Side-chain changes in an antibody Fv against 5-hydroxyisourate hydrolase

The target is bacterial 5-hydroxyisourate hydrolase: MATLTSHTLNGTDGTHAGEIPVTLTNLTTSTVTFTAQMDEGGRLSENIDAKDIDPDAMYELVFDTAGYWAARNMPAAVTQIALRFAMTDPEGAYHMPVILNPNSYSMWTSR

The starting Fv, numbered sequentially along each chain, is: VH: QVQLQQSGGGLVQPGGSMKIFCAASGFDFKKKKFDWVRQSPEKGLEWVAEIWNKHKEYETYYAESVKGRFTITRDDSKSRMSLQMNSLRAEDTGIYYCSGVDEFIYYWGQGTTVTVSS VL: DIQLTQTPLSLPVSLGDQASISCRSSQSFSPLVQSQFIHWYLQKPGQSPKLLIYKLSERASGVPDRFSGSGSGTDFTLKISSVEAEDLGVYFCSQSYKFLTFGGGTKLEIK

Here is the predicted structure of the unmutated complex.
Amino acid sequence: MATLTSHTLNGTDGTHAGEIPVTLTNLTTSTVTFTAQMDEGGRLSENIDAKDIDPDAMYELVFDTAGYWAARNMPAAVTQIALRFAMTDPEGAYHMPVILNPNSYSMWTSR
Amino acid sequence: QVQLQQSGGGLVQPGGSMKIFCAASGFDFKKKKFDWVRQSPEKGLEWVAEIWNKHKEYETYYAESVKGRFTITRDDSKSRMSLQMNSLRAEDTGIYYCSGVDEFIYYWGQGTTVTVSS
Amino acid sequence: DIQLTQTPLSLPVSLGDQASISCRSSQSFSPLVQSQFIHWYLQKPGQSPKLLIYKLSERASGVPDRFSGSGSGTDFTLKISSVEAEDLGVYFCSQSYKFLTFGGGTKLEIK
């Protein structure tokens, strides 16, 4: 069992950025691994069966941020954030925090 | 350059059997999933079967119209997949394409004609 | 299963015309799903289908910029801004989110 976690924060006001749709896709097979939504506190916690984690595949986590900014009446040039990474340990913990702004973002991971 | 080269096919009587093949080059075959799609004038393009990679234990899926009669298999050492077709019916007549995908780019073989004639 | 309905079935044109082909899905797609799993093919006589547009709007390698794909929800469109002789053939829309399904095809032909 692997865990994928994320936390989205609004860089303009320091609040949690909640209810953002996300999708994790296996690019090597071109298939969806999960679809989800950040909770109201801007948190994602997905458990992924080890059989659904291919250590030789490339994954893409996409945050659909356009709706978040539209609901706040803020024009945004960054309407999606796409993170490409490998998950080489099918039992691993993967954390993908993001600070988002209308025209920029910052992300980091422990690896 | 990705290439999918098909072989086999031809004429077979109803109730008969046939095996068709697809050999791939230009991508890492053992990591990919593959599909068979057939084409007929009456039904157009119709998905037939899908086989996953070794990590997914070569899991297979079939269209309801062929389930129990067709078997998709692969041999990663030869970069080749196969479709065994048993209990063939007239409605199985068509051009059979193998298909592979990498980062949402779909590649197709040249097609193999299977004719089931009474 | 996801069914795709194309219109028109036949589209007669003069060279240089703009052409537009519609594809309607029996199931609505979210923005993240449609941007990854909606595709278009061109099939010329005696050939296999060739990928034309993938991921809703991305042109496959070697596809000229007169081709564009768009749409959302249940409604997707392929446009050709100025038809050339090499564009004649049968166009198929496709989805790859849940297995593979295809539209019934649209034959682009000379008036």

Every structure and binding outcome here comes from computed models of the complex, and none is measured.

Q: Is it correct to say that light-chain S35G outperforms the starting design, our first reference?

A: Incorrect; predicted binding is on par. Ser35 in CDR-L1 only grazes target Gln80, and glycine makes no lasting contact, so there seems little to lose. The reference stays, as it does unless a mutant beats it.

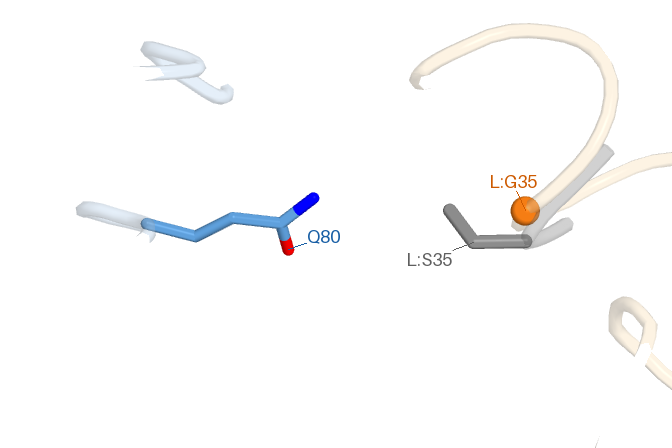
Light-chain S35G beside target Gln80, with the old side chain gray, the new one orange and target residues blue. The close-ups each come from a single predicted structure, whose polar contacts are dashed; some don't hold up in repeat predictions, and the text doesn't count them.

Q: If heavy-chain D102N were the only difference from the reference, would binding remain the same?

A: Yes, it is expected to stay about the same. This CDR-H3 position skims target Ser30 with or without its charge. Elsewhere, heavy-chain Glu103 loses its salt bridge to target Arg84 while heavy-chain Glu59 gains one to target Lys51, among shifts that may cancel out.

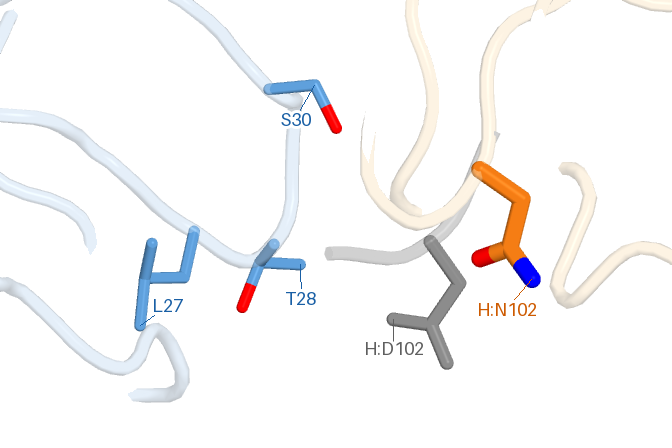
Heavy-chain D102N with target Leu27, Thr28 and Ser30.

Q: True or false: light-chain Q36L alters binding very little.

A: True, as modelled. Gln36 in CDR-L1 hydrogen-bonds to target Thr25, whereas leucine has no polar group and only brushes target Thr23 and Thr25. That bond appears dispensable.

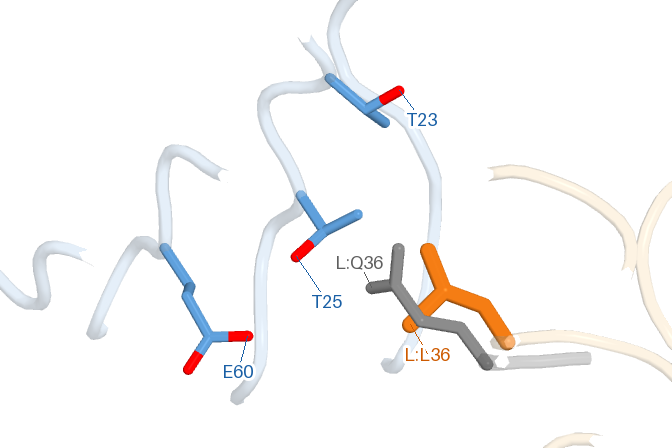
Light-chain Q36L with target Thr23, Thr25 and Glu60.

Q: Does light-chain S35T/Y97S leave binding intact?

A: No, it impairs predicted binding. Threonine at 35 stays as marginal to target Gln80 as serine. Tyr97 in CDR-L3 rests against target Val32, and the much shorter serine gives up that contact. Lost hydrophobic packing is the likelier cause, though neither change is tested alone.

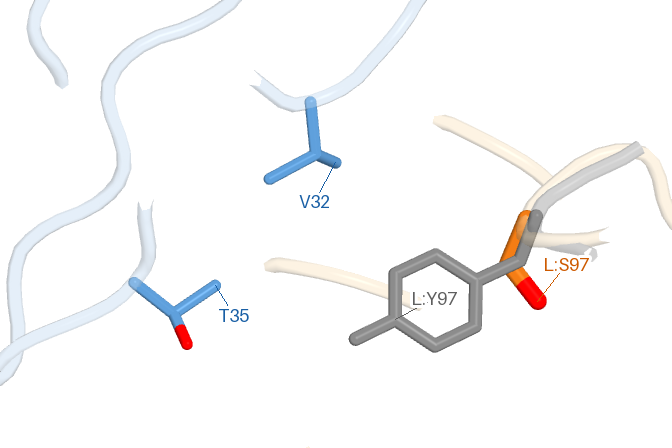
Light-chain Y97S with target Val32 and Thr35.

Q: Is heavy-chain H55V/V101L an upgrade?

A: No, a large predicted downgrade. His55 in CDR-H2 hydrogen-bonds to the backbone of target Lys51 and Ile53, which a valine side chain cannot do; it merely leans on target Asp54. Leu101 in CDR-H3 keeps the contact with target Ser30, but heavy-chain Lys33 and Trp52 lose packing nearby. Missing bonds, added bulk or both could be responsible.

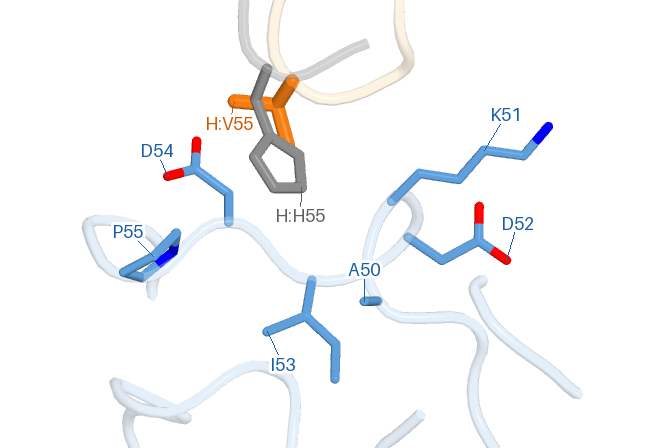
Heavy-chain H55V beside the target stretch from Ala50 to Pro55.

Q: Does light-chain F37Y improve binding, or is it a liability?

A: It is predicted to be a serious liability. Phe37 in CDR-L1 lies against target Thr31 and Val32. Tyrosine gains a hydrogen bond to that valine's backbone but leaves Thr31, and heavy-chain Lys33 and Phe104 also lose packing. Accommodating the hydroxyl may unsettle more than the new bond repays.

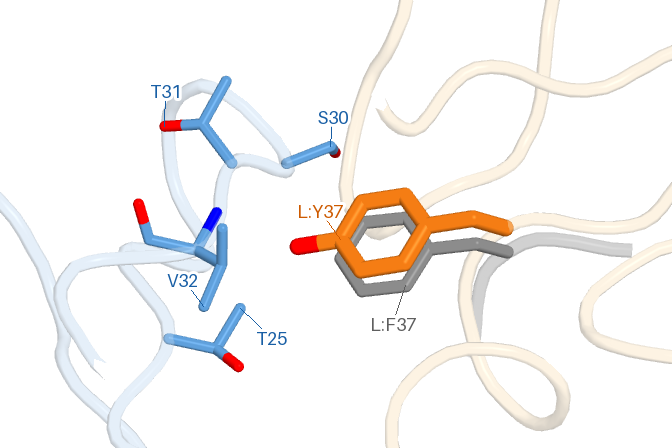
Light-chain F37Y with target Thr25, Ser30, Thr31 and Val32.

Q: Is it correct to say that heavy-chain K32L/F104D outperforms the reference?

A: Incorrect; its predicted binding is far worse. In the reference, Lys32 of CDR-H1 hardly reaches target Thr28, while Phe104 of CDR-H3 covers target Thr25, Leu27 and Ser30. The mutant cannot be placed reliably, so its contacts are unknown. A short, charged aspartate plausibly suits the ring's site poorly, but the two changes are not separated.

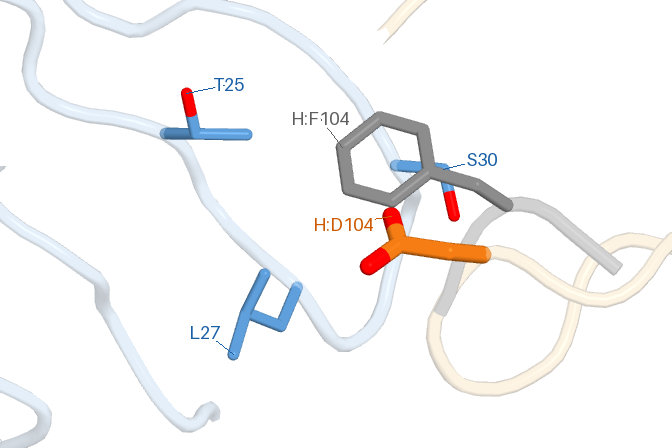
Heavy-chain F104D, laid onto the earlier design's pose, with target Thr25, Leu27 and Ser30.

Q: If heavy-chain W52K and light-chain F37W were the only differences, would binding remain the same?

A: No, it is expected to fall sharply. Trp52 in CDR-H2 sits on target Thr29 and Thr31, and Phe37 on target Thr31 and Val32. With no trustworthy model of this mutant's complex, we can only suspect crowding by the larger ring at 37 or a cost from the new charge at 52.

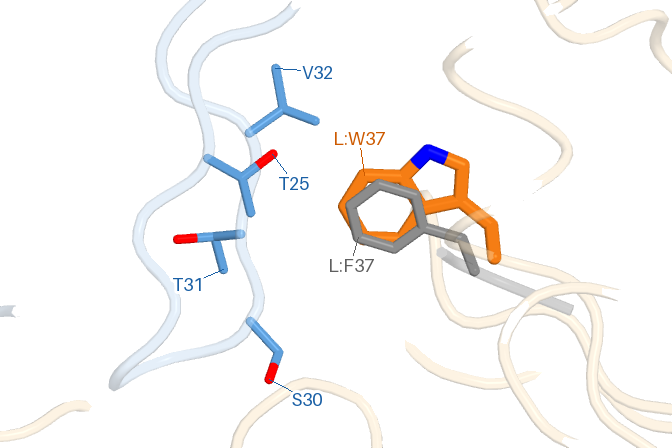
Light-chain F37W with target Thr25, Ser30, Thr31 and Val32.

Q: True or false: heavy-chain H55R with light-chain F37L makes little difference.

A: False; computed binding deteriorates. Arg55 still bonds to the target backbone, now at Ala50 and Ile53, but Leu37 only skims target Ser30 and Val32. The salt bridge from heavy-chain Glu103 to target Arg84 also goes, although other contacts appear. Losing the aromatic ring may be the cost, but arginine cannot be cleared.

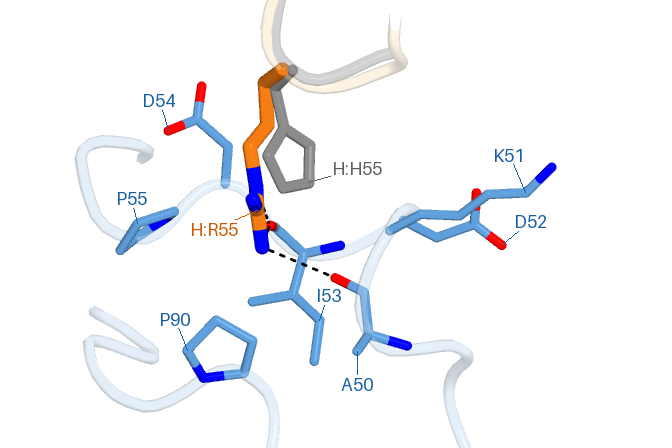
Heavy-chain H55R with target Ala50 through Pro55, and Pro90.

Q: Does heavy-chain K31L/K32R leave binding intact?

A: Yes, and it improves predicted binding. In CDR-H1, Leu31 meets target Asp56 as lysine does. Arg32 turns a glancing contact with target Thr28 into packing and a hydrogen bond to its backbone. Arginine's reach and hydrogen-bond donors could explain the gain, though leucine may contribute. Both changes enter the reference.

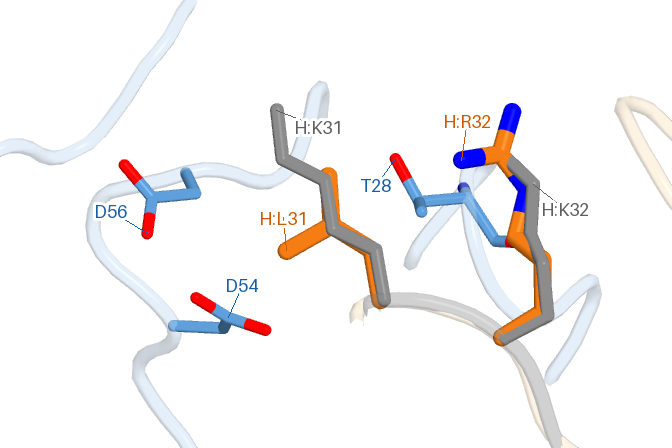
Heavy-chain K31L/K32R with target Thr28, Asp54 and Asp56.

Q: Is heavy-chain R32Q/H55W an upgrade?

A: No, the prediction is a downgrade. Gln32 preserves arginine's contacts with target Thr28. Trp55 spreads over target Asp54, Pro55 and Asp56 but gives up histidine's bonds to the target backbone. That loss is the more visible suspect, even though heavy-chain Asn53 gains a bond to target Asp54.

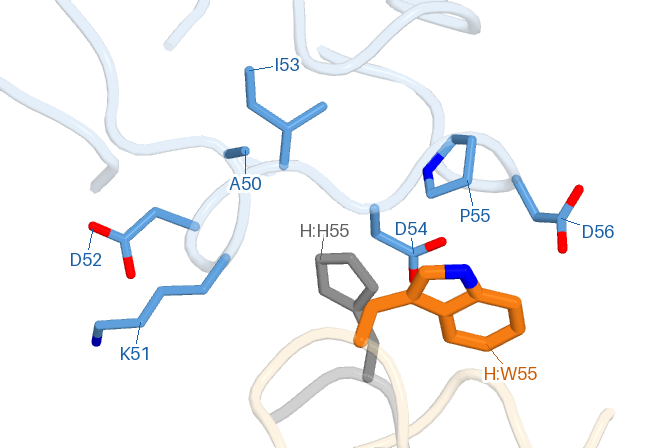
Heavy-chain H55W beside target Ala50 through Asp56.

Q: Does heavy-chain F104M improve binding, or is it a liability?

A: Neither; it is modelled as neutral. Methionine lets go of target Leu27 but still lies against target Thr25 and Ser30, and its backbone keeps the bond to Ser30. A sizeable, flexible hydrophobic side chain apparently can stand in for the ring.

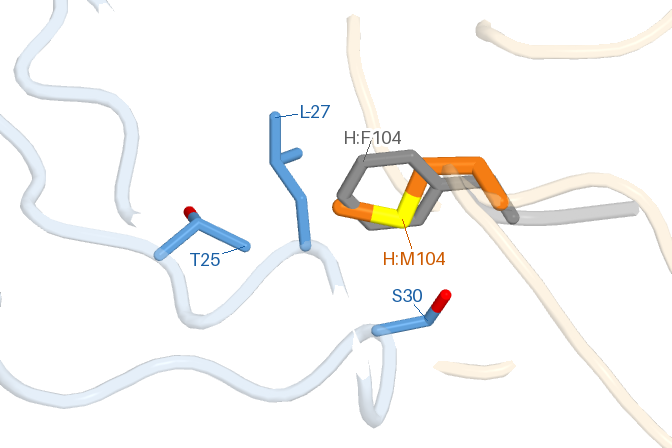
Heavy-chain F104M with target Thr25, Leu27 and Ser30.

Q: Is it correct to say that heavy-chain F104Y with light-chain Q36L outperforms the reference?

A: Correct; it is predicted to bind better. Tyr104 stays against target Leu27 and adds hydrogen bonds to target Thr25 and Glu60. Leu36 gives up glutamine's bond to Thr25, and light-chain Ser35 gains one to target Gln80. Since Q36L alone is neutral in the starting design, the tyrosine hydroxyl probably drives the gain, perhaps helped by leucine freeing Thr25. Both changes are carried forward.

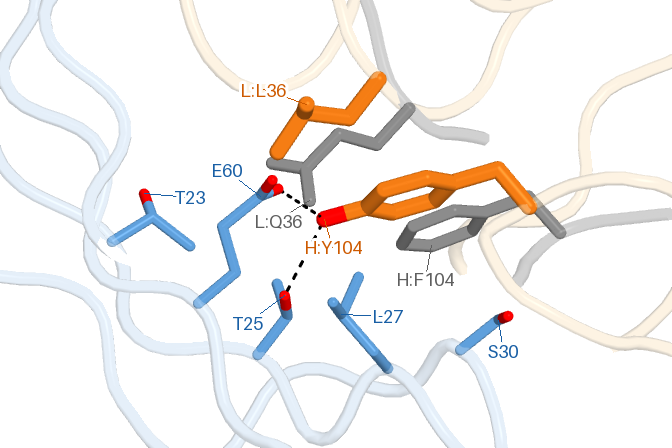
Heavy-chain F104Y and light-chain Q36L with target Thr23, Thr25, Leu27, Ser30 and Glu60.

Q: If light-chain L32V were the only difference, would binding remain the same?

A: No, it is expected to increase. In CDR-L1, valine drops leucine's contact with target Val22 but keeps target Pro21, Thr23, Val62 and Asp64. Light-chain Pro31 now meets target Asp64, and heavy-chain Tyr104 settles against target Ser30 and Glu60. The shorter side chain may allow closer seating, despite lost heavy-chain contacts from Leu31 and the Glu103 backbone. This mutant becomes the reference.

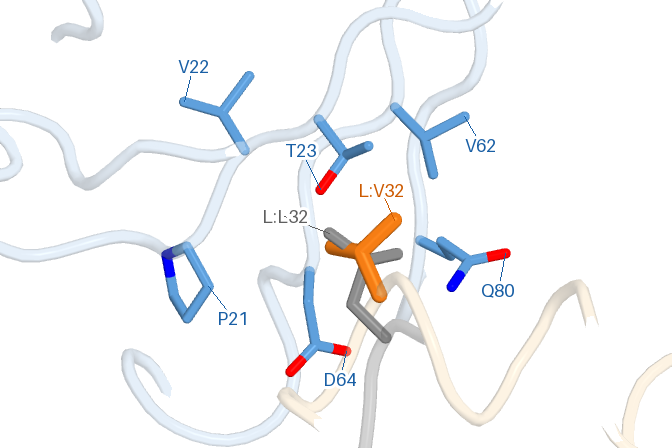
Light-chain L32V with target Pro21, Val22, Thr23, Val62 and Asp64.

Q: True or false: heavy-chain Y104N affects binding very little.

A: False; predicted binding deteriorates greatly. Asparagine retains only the bond from its backbone to target Ser30. Tyrosine's packing and its bonds to target Thr25 and Glu60 all vanish, suggesting that polarity is of little use here without reach and bulk.

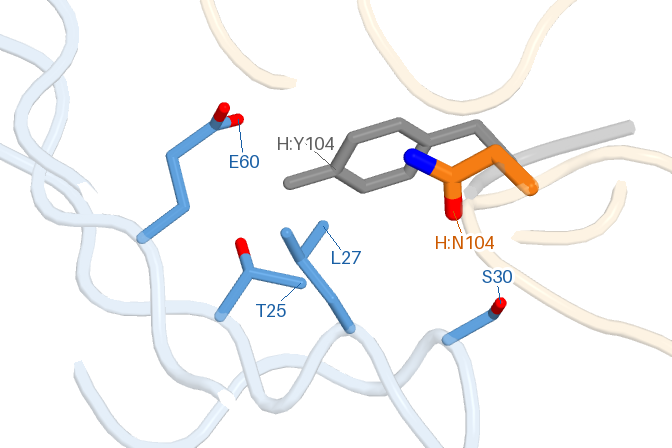
Heavy-chain Y104N with target Thr25, Leu27, Ser30 and Glu60.

Q: Does heavy-chain L31I with light-chain V32L leave binding intact?

A: No, it weakens modelled binding. Ile31 rests on target Thr28, which leucine only brushes. Restored light-chain Leu32 trades target Pro21 for Val22, and the packing recently gained by light-chain Pro31 and heavy-chain Tyr104 disappears. This fits a preference for valine, although isoleucine may share the blame.

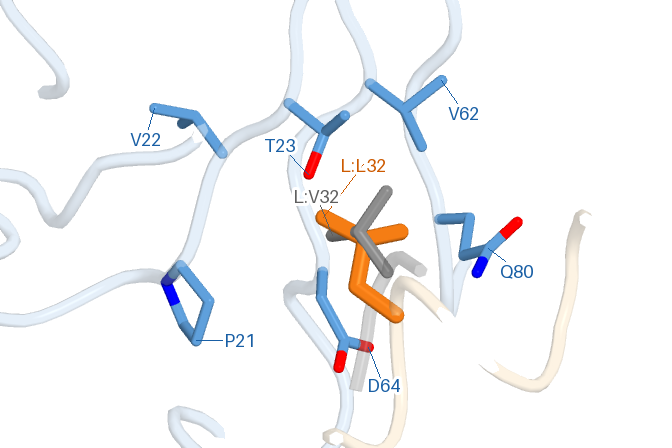
Light-chain V32L with target Pro21, Val22, Thr23, Val62 and Asp64.

Q: Is heavy-chain K56R with light-chain S30G an upgrade?

A: No, more of a sidegrade in the prediction. Arg56 in CDR-H2 keeps lysine's salt bridge to target Asp52, though it approaches the like charge of target Lys51. Glycine in CDR-L1 removes only a faint contact with target Thr35. Neither change is kept.

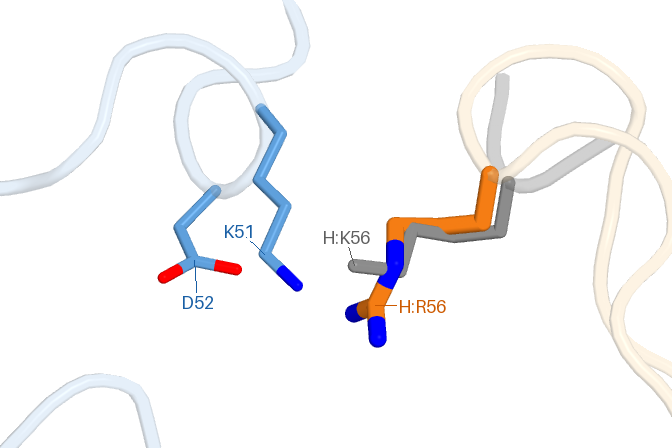
Heavy-chain K56R with target Lys51 and Asp52.

Q: Does heavy-chain W52S improve binding, or is it a liability?

A: Neither; computed binding is about the same, and the reference stands. Serine loses tryptophan's packing against target Thr29 and Thr31 and gains nothing in return. The contacts do not explain why this costs so little.

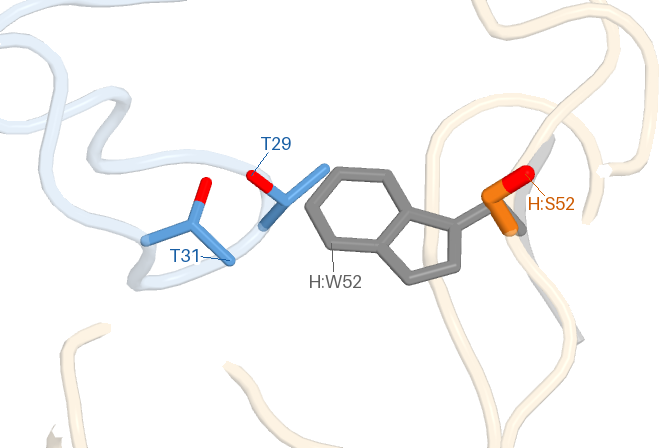
Heavy-chain W52S with target Thr29 and Thr31.

The best design overall carries heavy-chain K31L/K32R/F104Y and light-chain L32V/Q36L. It is predicted to bind far better than the start, with a confidently modelled interface.

Its sequence is: VH: QVQLQQSGGGLVQPGGSMKIFCAASGFDFKLRKFDWVRQSPEKGLEWVAEIWNKHKEYETYYAESVKGRFTITRDDSKSRMSLQMNSLRAEDTGIYYCSGVDEYIYYWGQGTTVTVSS VL: DIQLTQTPLSLPVSLGDQASISCRSSQSFSPVVQSLFIHWYLQKPGQSPKLLIYKLSERASGVPDRFSGSGSGTDFTLKISSVEAEDLGVYFCSQSYKFLTFGGGTKLEIK

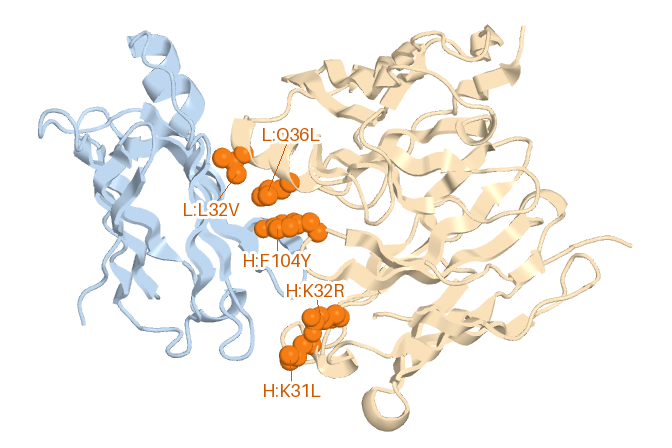
The whole final complex, with the target pale blue, the binder pale orange and side chains that differ from the start as orange spheres.

So what does this target want? The predictions favor tyrosine at heavy-chain 104, with a ring to cover target Leu27 and Ser30 and a hydroxyl to reach target Thr25 and Glu60. They favor compact valine at light-chain 32, against the target strands bearing Thr23 and Val62, and phenylalanine at light-chain 37, beside target Val32.

On the less direct evidence of paired changes, they favor heavy-chain Arg32 (alongside Leu31) and His55 as hydrogen-bond partners for the target backbone, and light-chain Tyr97 against target Val32. Either lysine or arginine at heavy-chain 56 can pair with target Asp52, while heavy-chain 52 and 102 and light-chain 35 and 36 tolerate the single changes tried.

The predictions argue against short polar side chains at heavy-chain 104, against tyrosine at light-chain 37 and, less certainly, against other replacements there or at heavy-chain 55. An added hydroxyl is worth judging by its surroundings: it makes new hydrogen bonds at both phenylalanine sites, yet predicted binding improves only where the neighboring packing largely survives.